Minibinder variants against the putative tail protein of Staphylococcus phage phiMR25

The target is the putative tail protein of Staphylococcus phage phiMR25.

Target sequence: ANMKNSNDRIILFRKAGEKVDATKMLFLTEYGLSHEADTDTEDTMDGSYNTGGSVESTMSGTAKMFYGDDFADEIEDAVVDRVLYEAWEVESRIPGKNGDATKFKAKYFQGFHNKFELKAEANGIDEYEYEYGVNGRFQRGFATLPEAVTKKLKATGYRFHDTTKADALTGEDLTAIPQPKVDSSTVTPGEV

Starting binder sequence: HSPEEEARLRAAFREMLEDIAEAKTGRAIMFAIFFLLAGAHEDGIRLTDEQAEIALRILEANRDDPYAARALRVFRGYIERQ

Predicted structure:
């Protein structure tokens, strides 16, 4: 990875009830989103089949604890104090279309931080793991990022194109898309 | 890193400093600083004293904004550790 690629997926949190802007999670090194359904089966004369069940959704990850970063403390407190949080998973390279053209594809969640686990490193920067339990059904939408970030990301991202020929990816839109660079790691295998 | 890799990384750092300087809000400053630090750490780039001073001046100028203030604390902690 390099500096630009480390920001392709942005995780934000906000304590419910506060009228503030959501905070970006710093130094996330691993992220996962899991949806697991409990399925029931019913036996019939024709065989067994699934009858549905509940779905459990969990967001999880690992992050570095740098000095001065209060976010780890906030998550730890949220677990202990059972604080409801809003959360977003934003794909910063996927802008919206039409009325959402200044926003980015995102998932929105409401739920609770259910796990904070410190992993102390003897000779390195400490890490922590977190798990966030999602209440109910997450919602898809488009999220706003700060203008300075959105201006830069918008210049390198692409918009949603509809399936109709009038909105086909052609012309200047096609030629303006940055081409993948020839991998310069053939010169430097230890790419930054 | 090779000299060519170093040049690319330094150009990326300059671009990020420009993003910080152009930010219109404390939240934008915080995001830009967080992107810079995450990238520098992941790629093993040590920020020079001059680079750190530039970023600190921008952060200090905006310390009354709570998002920029948070970024300032994180940035100082990072620089002290690196």
């Amino acid at each position: 990875a390099n500096m630009k690629n480390s920001n392709d997926r942005i995780i934000l949190f906000r304590k419910a009830g506060e009228k503030v802007d959501a905070t970006k999670m710093l130094f996330l090194t691993e992220y996962g989103l899991s949806h697991e359904a409990d399925t029931d089966t019913e036996d019939t004369m024709d065989g067994s089949y699934n009858t549905g069940g509940s779905v459990e959704s969990t967001m999880s990850g690992t992050a570095k604890m740098f000095y001065g970063d209060d976010f780890a403390d906030e998550i730890e407190d949220a677990v202990v104090d059972r604080v409801l949080y809003e959360a977003w998973e934003v794909e910063s390279r996927i802008p919206g279309k039409n009325g959402d053209a200044t926003k980015f594809k995102a998932k929105y969640f409401q739920g609770f931080h259910n796990k904070f686990e410190l992993k102390a490193e003897a000779n390195g920067i400490d890490e922590y793991e977190y798990e966030y339990g999602v209440n109910g059904r997450f919602q898809r939408g488009f999220a706003t990022l700060p203008e300075a970030v959105t201006k830069k990301l918008k210049a390198t991202g692409y918009r949603f194109h509809d399936t109709t020929k009038a909105d086909a990816l052609t012309g200047e839109d096609l030629t303006a898309i940055p081409q993948p660079k020839v991998d310069s790691s053939t010169v430097t295998p230890g790419e930054v | 890193h090779s000299p060519e890799e170093e040049a690319r990384l330094r150009a990326a750092f300059r671009e990020m400093l420009e993003d910080i300087a152009e930010a219109k809000t404390g939240r934008a400053i915080m995001f830009a600083i967080f992107f810079l630090l995450a990238g520098a750490h992941e790629d093993g780039i040590r920020l020079t004293d001059e680079q750190a001073e530039i970023a600190l001046r921008i952060l200090e100028a905006n310390r009354d904004d709570p998002y920029a203030a948070r970024a300032l604390r994180v940035f100082r902690g990072y620089i002290e550790r690196q």

All structures and binding outcomes described here are computed, not measured.

Step 1 applies p.Ala32Leu to helix 2 of the starting binder. The variant is predicted to bind far better and becomes the template, the design on which further replacements are made. With Ala32, the binder cannot be placed reliably on the target, whereas Leu32 rests against target Val149. The longer aliphatic side chain probably reaches a hydrophobic surface that a methyl group cannot, helping to seat the helix.

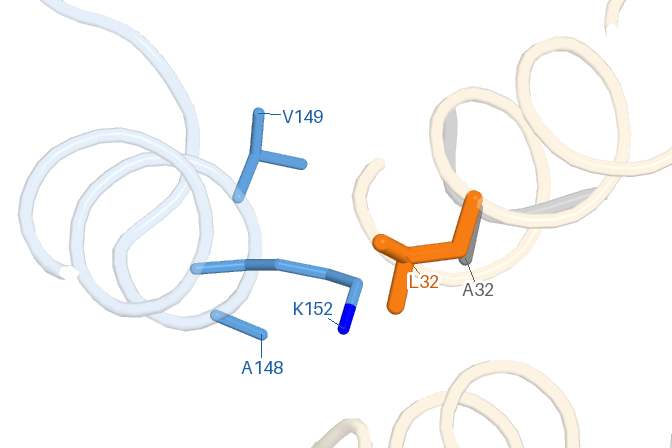
Replacement p.Ala32Leu, with the old side chain in gray, the new one in orange, and target Ala148, Val149 and Lys152 in blue. The close-ups each come from a single predicted structure, whose polar contacts are dashed; the description keeps to bonds found in a majority of the models.

Step 2, p.Arg70Phe in helix 4, is strongly disfavored by the calculation, and the template keeps arginine. Binder Arg70 touches target Thr23 and forms a salt bridge with target Glu74. With phenylalanine, no dependable binding mode emerges. An aromatic ring offers neither the charge nor the hydrogen-bond donors of arginine, which this polar part of the target appears to need.

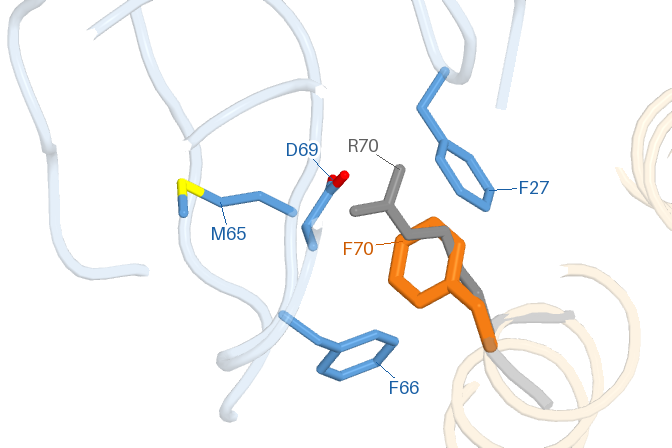
Replacement p.Arg70Phe, with the old binder superposed on the new pose and target Phe27, Met65, Phe66 and Asp69 drawn.

Step 3 is p.Ala28Glu in helix 2. Predicted binding is about unchanged, so Ala28 stays. The alanine only grazes target Pro146, Ala148 and Val149. Glutamate lies against Pro146 and Ala148 and hydrogen-bonds to the target backbone at Glu147 and Ala148, but it also brings its negative charge close to that of Glu147. The repulsion may cancel the benefit of the new bonds.

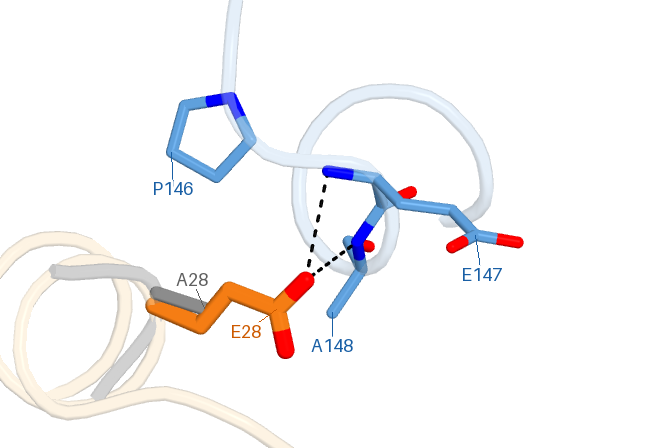
Replacement p.Ala28Glu beside target Pro146, Glu147 and Ala148.

Step 4 introduces p.Ala38Phe in helix 2, which is inferior by the score and is dropped. Binder Ala38 sits against target Phe27. The phenylalanine also reaches target Ser6, Asn7 and Leu28, but the binder shifts: its Arg27 loses a hydrogen bond to the backbone of target Ala22, and its Phe31 leaves target Lys24. The ring seems too bulky for a place where the helix runs close to the target.

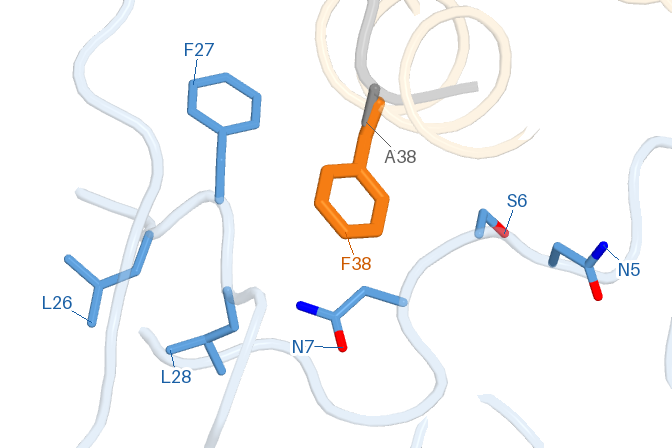
Replacement p.Ala38Phe among target Ser6, Asn7, Phe27 and Leu28.

In step 5, p.Phe13Met in helix 1 gives a variant that is predicted to bind worse and is not kept. Binder Phe13 has no persistent partner on the target, while methionine touches target Met3. The binder also moves, separating its Met16 from target Met3 and its Phe31 from target Lys24. The cost may come from this rearrangement more than from the new contact itself.

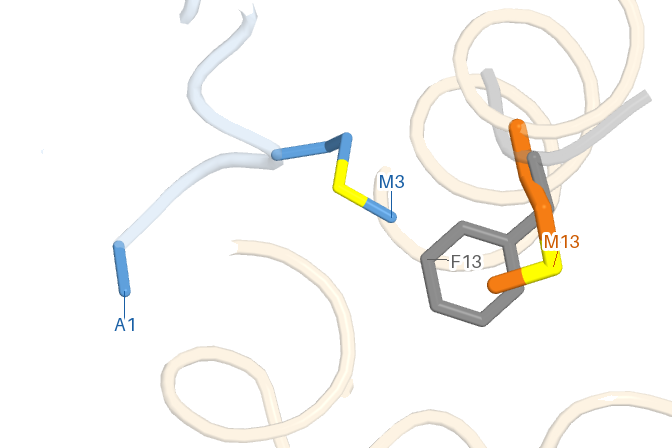
Replacement p.Phe13Met with target Ala1 and Met3.

Step 6, p.Tyr78Phe in helix 4, is level with the template by the score, and the tyrosine is retained. Binder Tyr78 contacts target Phe27 and Phe66, and the phenylalanine contacts target Phe66 and Tyr67. Either ring finds aromatic neighbors, which suggests that the hydroxyl group contributes little.

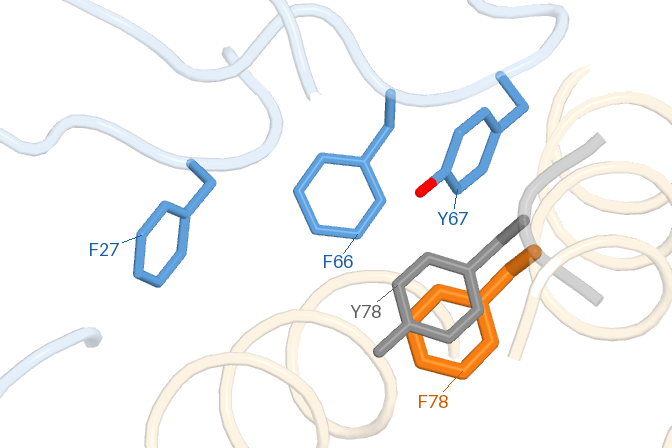
Replacement p.Tyr78Phe near target Phe27, Phe66 and Tyr67.

Step 7 makes the replacement p.Phe13Trp in helix 1. The calculation favors it slightly, and Trp13 enters the template. Neither aromatic residue holds a lasting contact with the target. Elsewhere, binder Glu4 loses its salt bridge to target Lys181, and binder Met16 parts from target Met3. The contacts do not explain the small gain.

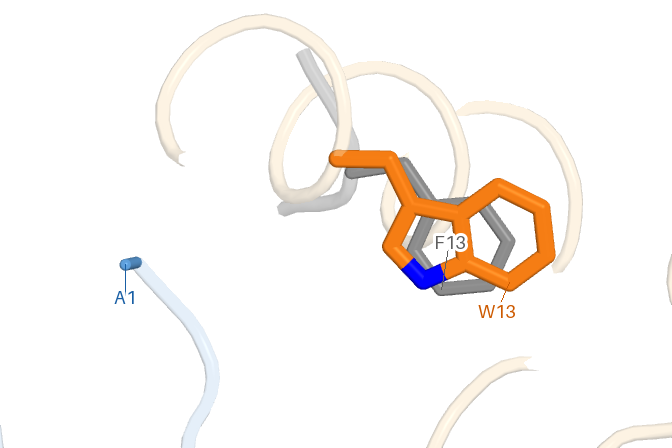
Replacement p.Phe13Trp with target Ala1.

Step 8 is p.Tyr67His in helix 4 of the binder. This variant is superior by the score and becomes the template. Both residues lie against target Asp21 and hydrogen-bond to its backbone, but histidine also touches target Thr23. Nearby, binder Arg70 exchanges its salt bridge with target Glu74 for hydrogen bonds to target Thr23 and the backbone of Lys24. The smaller ring plausibly lets this part of the helix fit more closely against the target loop.

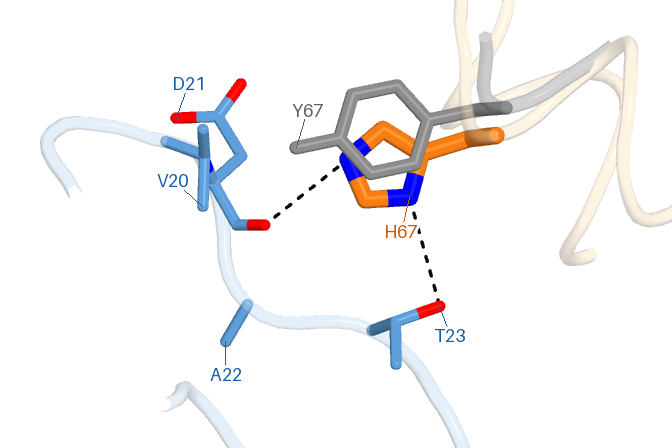
Replacement p.Tyr67His alongside target Val20, Asp21, Ala22 and Thr23.

Step 9, p.Glu42Ile in helix 2, makes little difference to predicted binding and is not carried forward. Binder Glu42 hydrogen-bonds to target Ser6 and leans on target Phe27. Isoleucine keeps the Phe27 contact and trades the hydrogen bond for contact with target Met3, while binder Asp43 loses its salt bridge to target Lys4. Added hydrophobic contact may roughly compensate for the lost polar interactions.

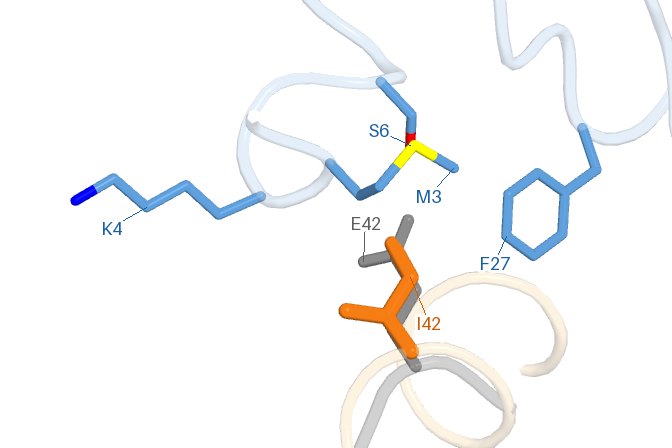
Replacement p.Glu42Ile with target Met3, Lys4, Ser6 and Phe27.

With p.Phe35Met in helix 2, the step 10 variant is predicted to bind far worse, so Phe35 remains. The phenylalanine is surrounded by target Met3, Asn7, Ile10, Lys24 and Val149, of which methionine reaches only Met3 and Asn7. The polar links from binder Glu42 to target Ser6 and from binder Asp43 to target Lys4 also disappear. A broad, rigid ring probably fills this site in a way that a slender, flexible chain cannot, even though both are hydrophobic.

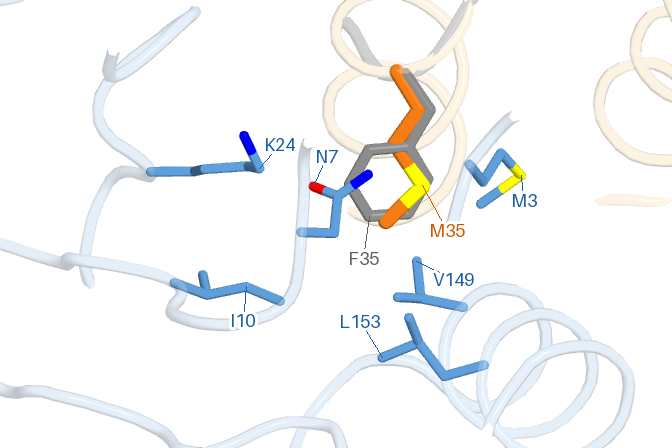
Replacement p.Phe35Met among target Met3, Asn7, Ile10, Lys24, Val149 and Leu153.

Step 11 tests p.Leu32Gln in helix 2. It is far inferior by the score, and the template is unchanged. Leucine meets target Val149, whereas glutamine lies against target Ala148. Neighboring contacts go too, including binder Ala28 with target Pro146 and binder Phe31 with target Leu145. Taken with the alanine of the starting design, this suggests that position 32 needs both reach and nonpolar character, and the amide supplies only reach.

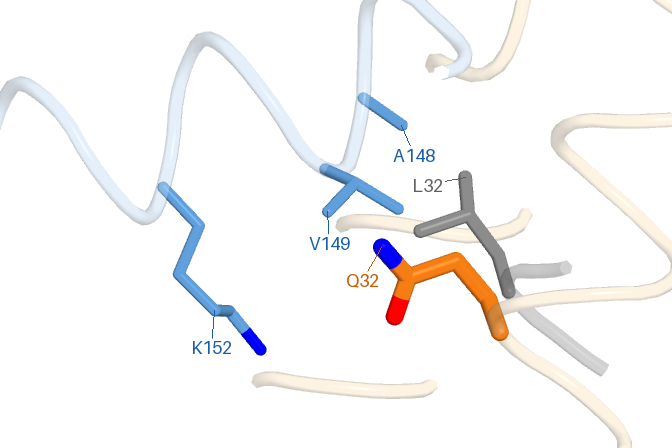
Replacement p.Leu32Gln beside target Ala148, Val149 and Lys152.

Step 12 is p.Met16Trp in helix 1, which the calculation neither favors nor disfavors, so Met16 is kept. Methionine lies along target Lys152, and tryptophan preserves that contact while extending to target Met3. There appears to be room for a larger side chain here, but the extra surface brings no clear benefit.

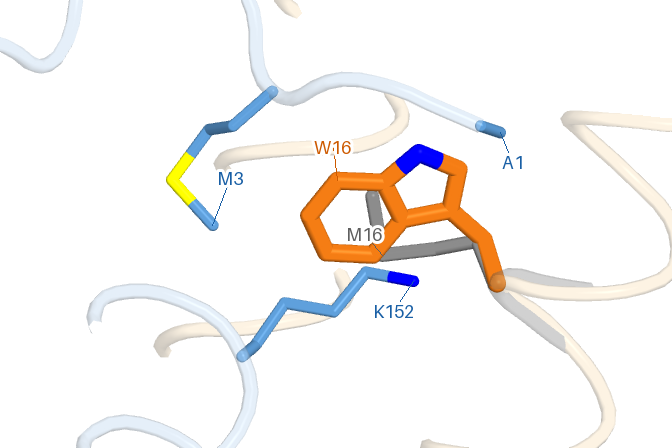
Replacement p.Met16Trp with target Ala1, Met3 and Lys152.

In step 13, p.Glu15Met in helix 1 leaves predicted binding much the same and is not adopted. Binder Glu15 touches target Ala1 and hydrogen-bonds to its backbone, while methionine makes no consistent contact with the target. Chain ends are often mobile, which may be why a bond to the target's first residue is dispensable.

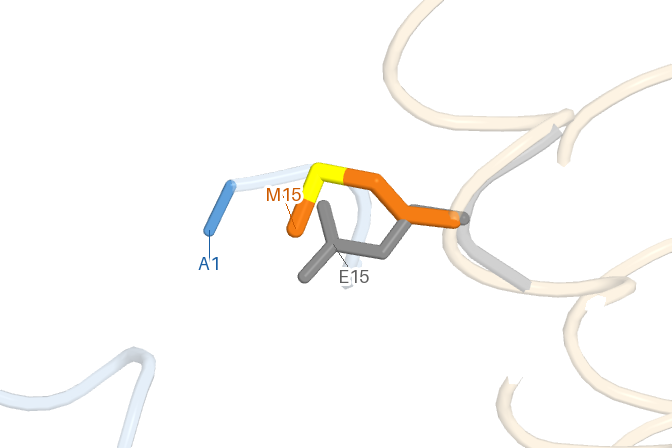
Replacement p.Glu15Met with target Ala1.

Step 14, p.Trp13Ile in helix 1, is about equal to the template by the score, and Trp13 stays. Unlike the tryptophan, isoleucine engages target Met3. Binder Arg8 and Leu9 also gain contacts at the target's N terminus, but binder Phe35 loses target Met3 and Asn7, so gains and losses may balance. Methionine at position 13 also reaches Met3 and is disfavored, so that contact alone does not account for how these variants rank.

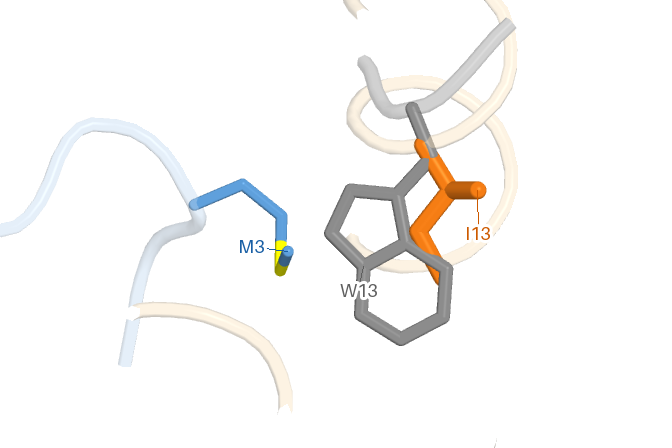
Replacement p.Trp13Ile with target Met3.

The best design of the series is the template from step 8, carrying p.Phe13Trp/p.Ala32Leu/p.Tyr67His. It is predicted to bind far better than the starting design, and its interface is modelled with moderate confidence.

Final binder sequence: HSPEEEARLRAAWREMLEDIAEAKTGRAIMFLIFFLLAGAHEDGIRLTDEQAEIALRILEANRDDPHAARALRVFRGYIERQ

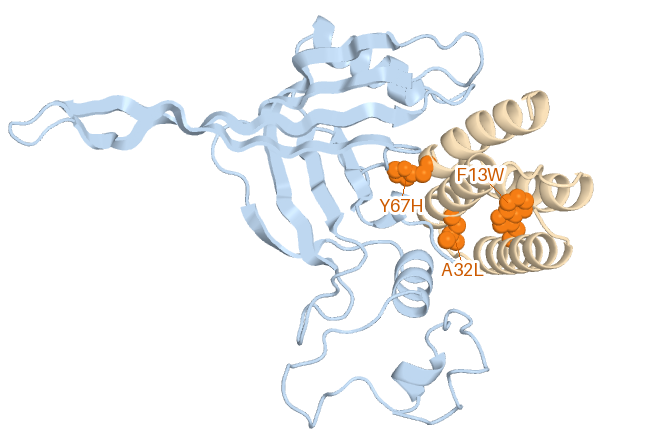
The whole final complex, with the target in pale blue, the binder in pale orange and the side chains that differ from the start as orange spheres.

Against this target, the predictions favor a hydrophobic face on binder helix 2. That means leucine at position 32 against target Val149, an aromatic ring at 35 among target Met3, Ile10, Lys24 and Val149, and a small residue at 38 opposite target Phe27. Binder Phe31 extends this face in the model, although no step varies it. On helix 4, the predictions favor polar partners for the target loop from Asp21 to Lys24, namely histidine at 67 and arginine at 70, while either tyrosine or phenylalanine serves at 78 beside target Phe66.

Binder positions 15, 16, 28 and 42 tolerate the replacements tried without a predicted gain. At 13, tryptophan has a slight edge over phenylalanine, and isoleucine does about as well as tryptophan. The calculations argue most strongly against alanine or glutamine at 32, methionine at 35 and phenylalanine at 70, and also against phenylalanine at 38 and methionine at 13.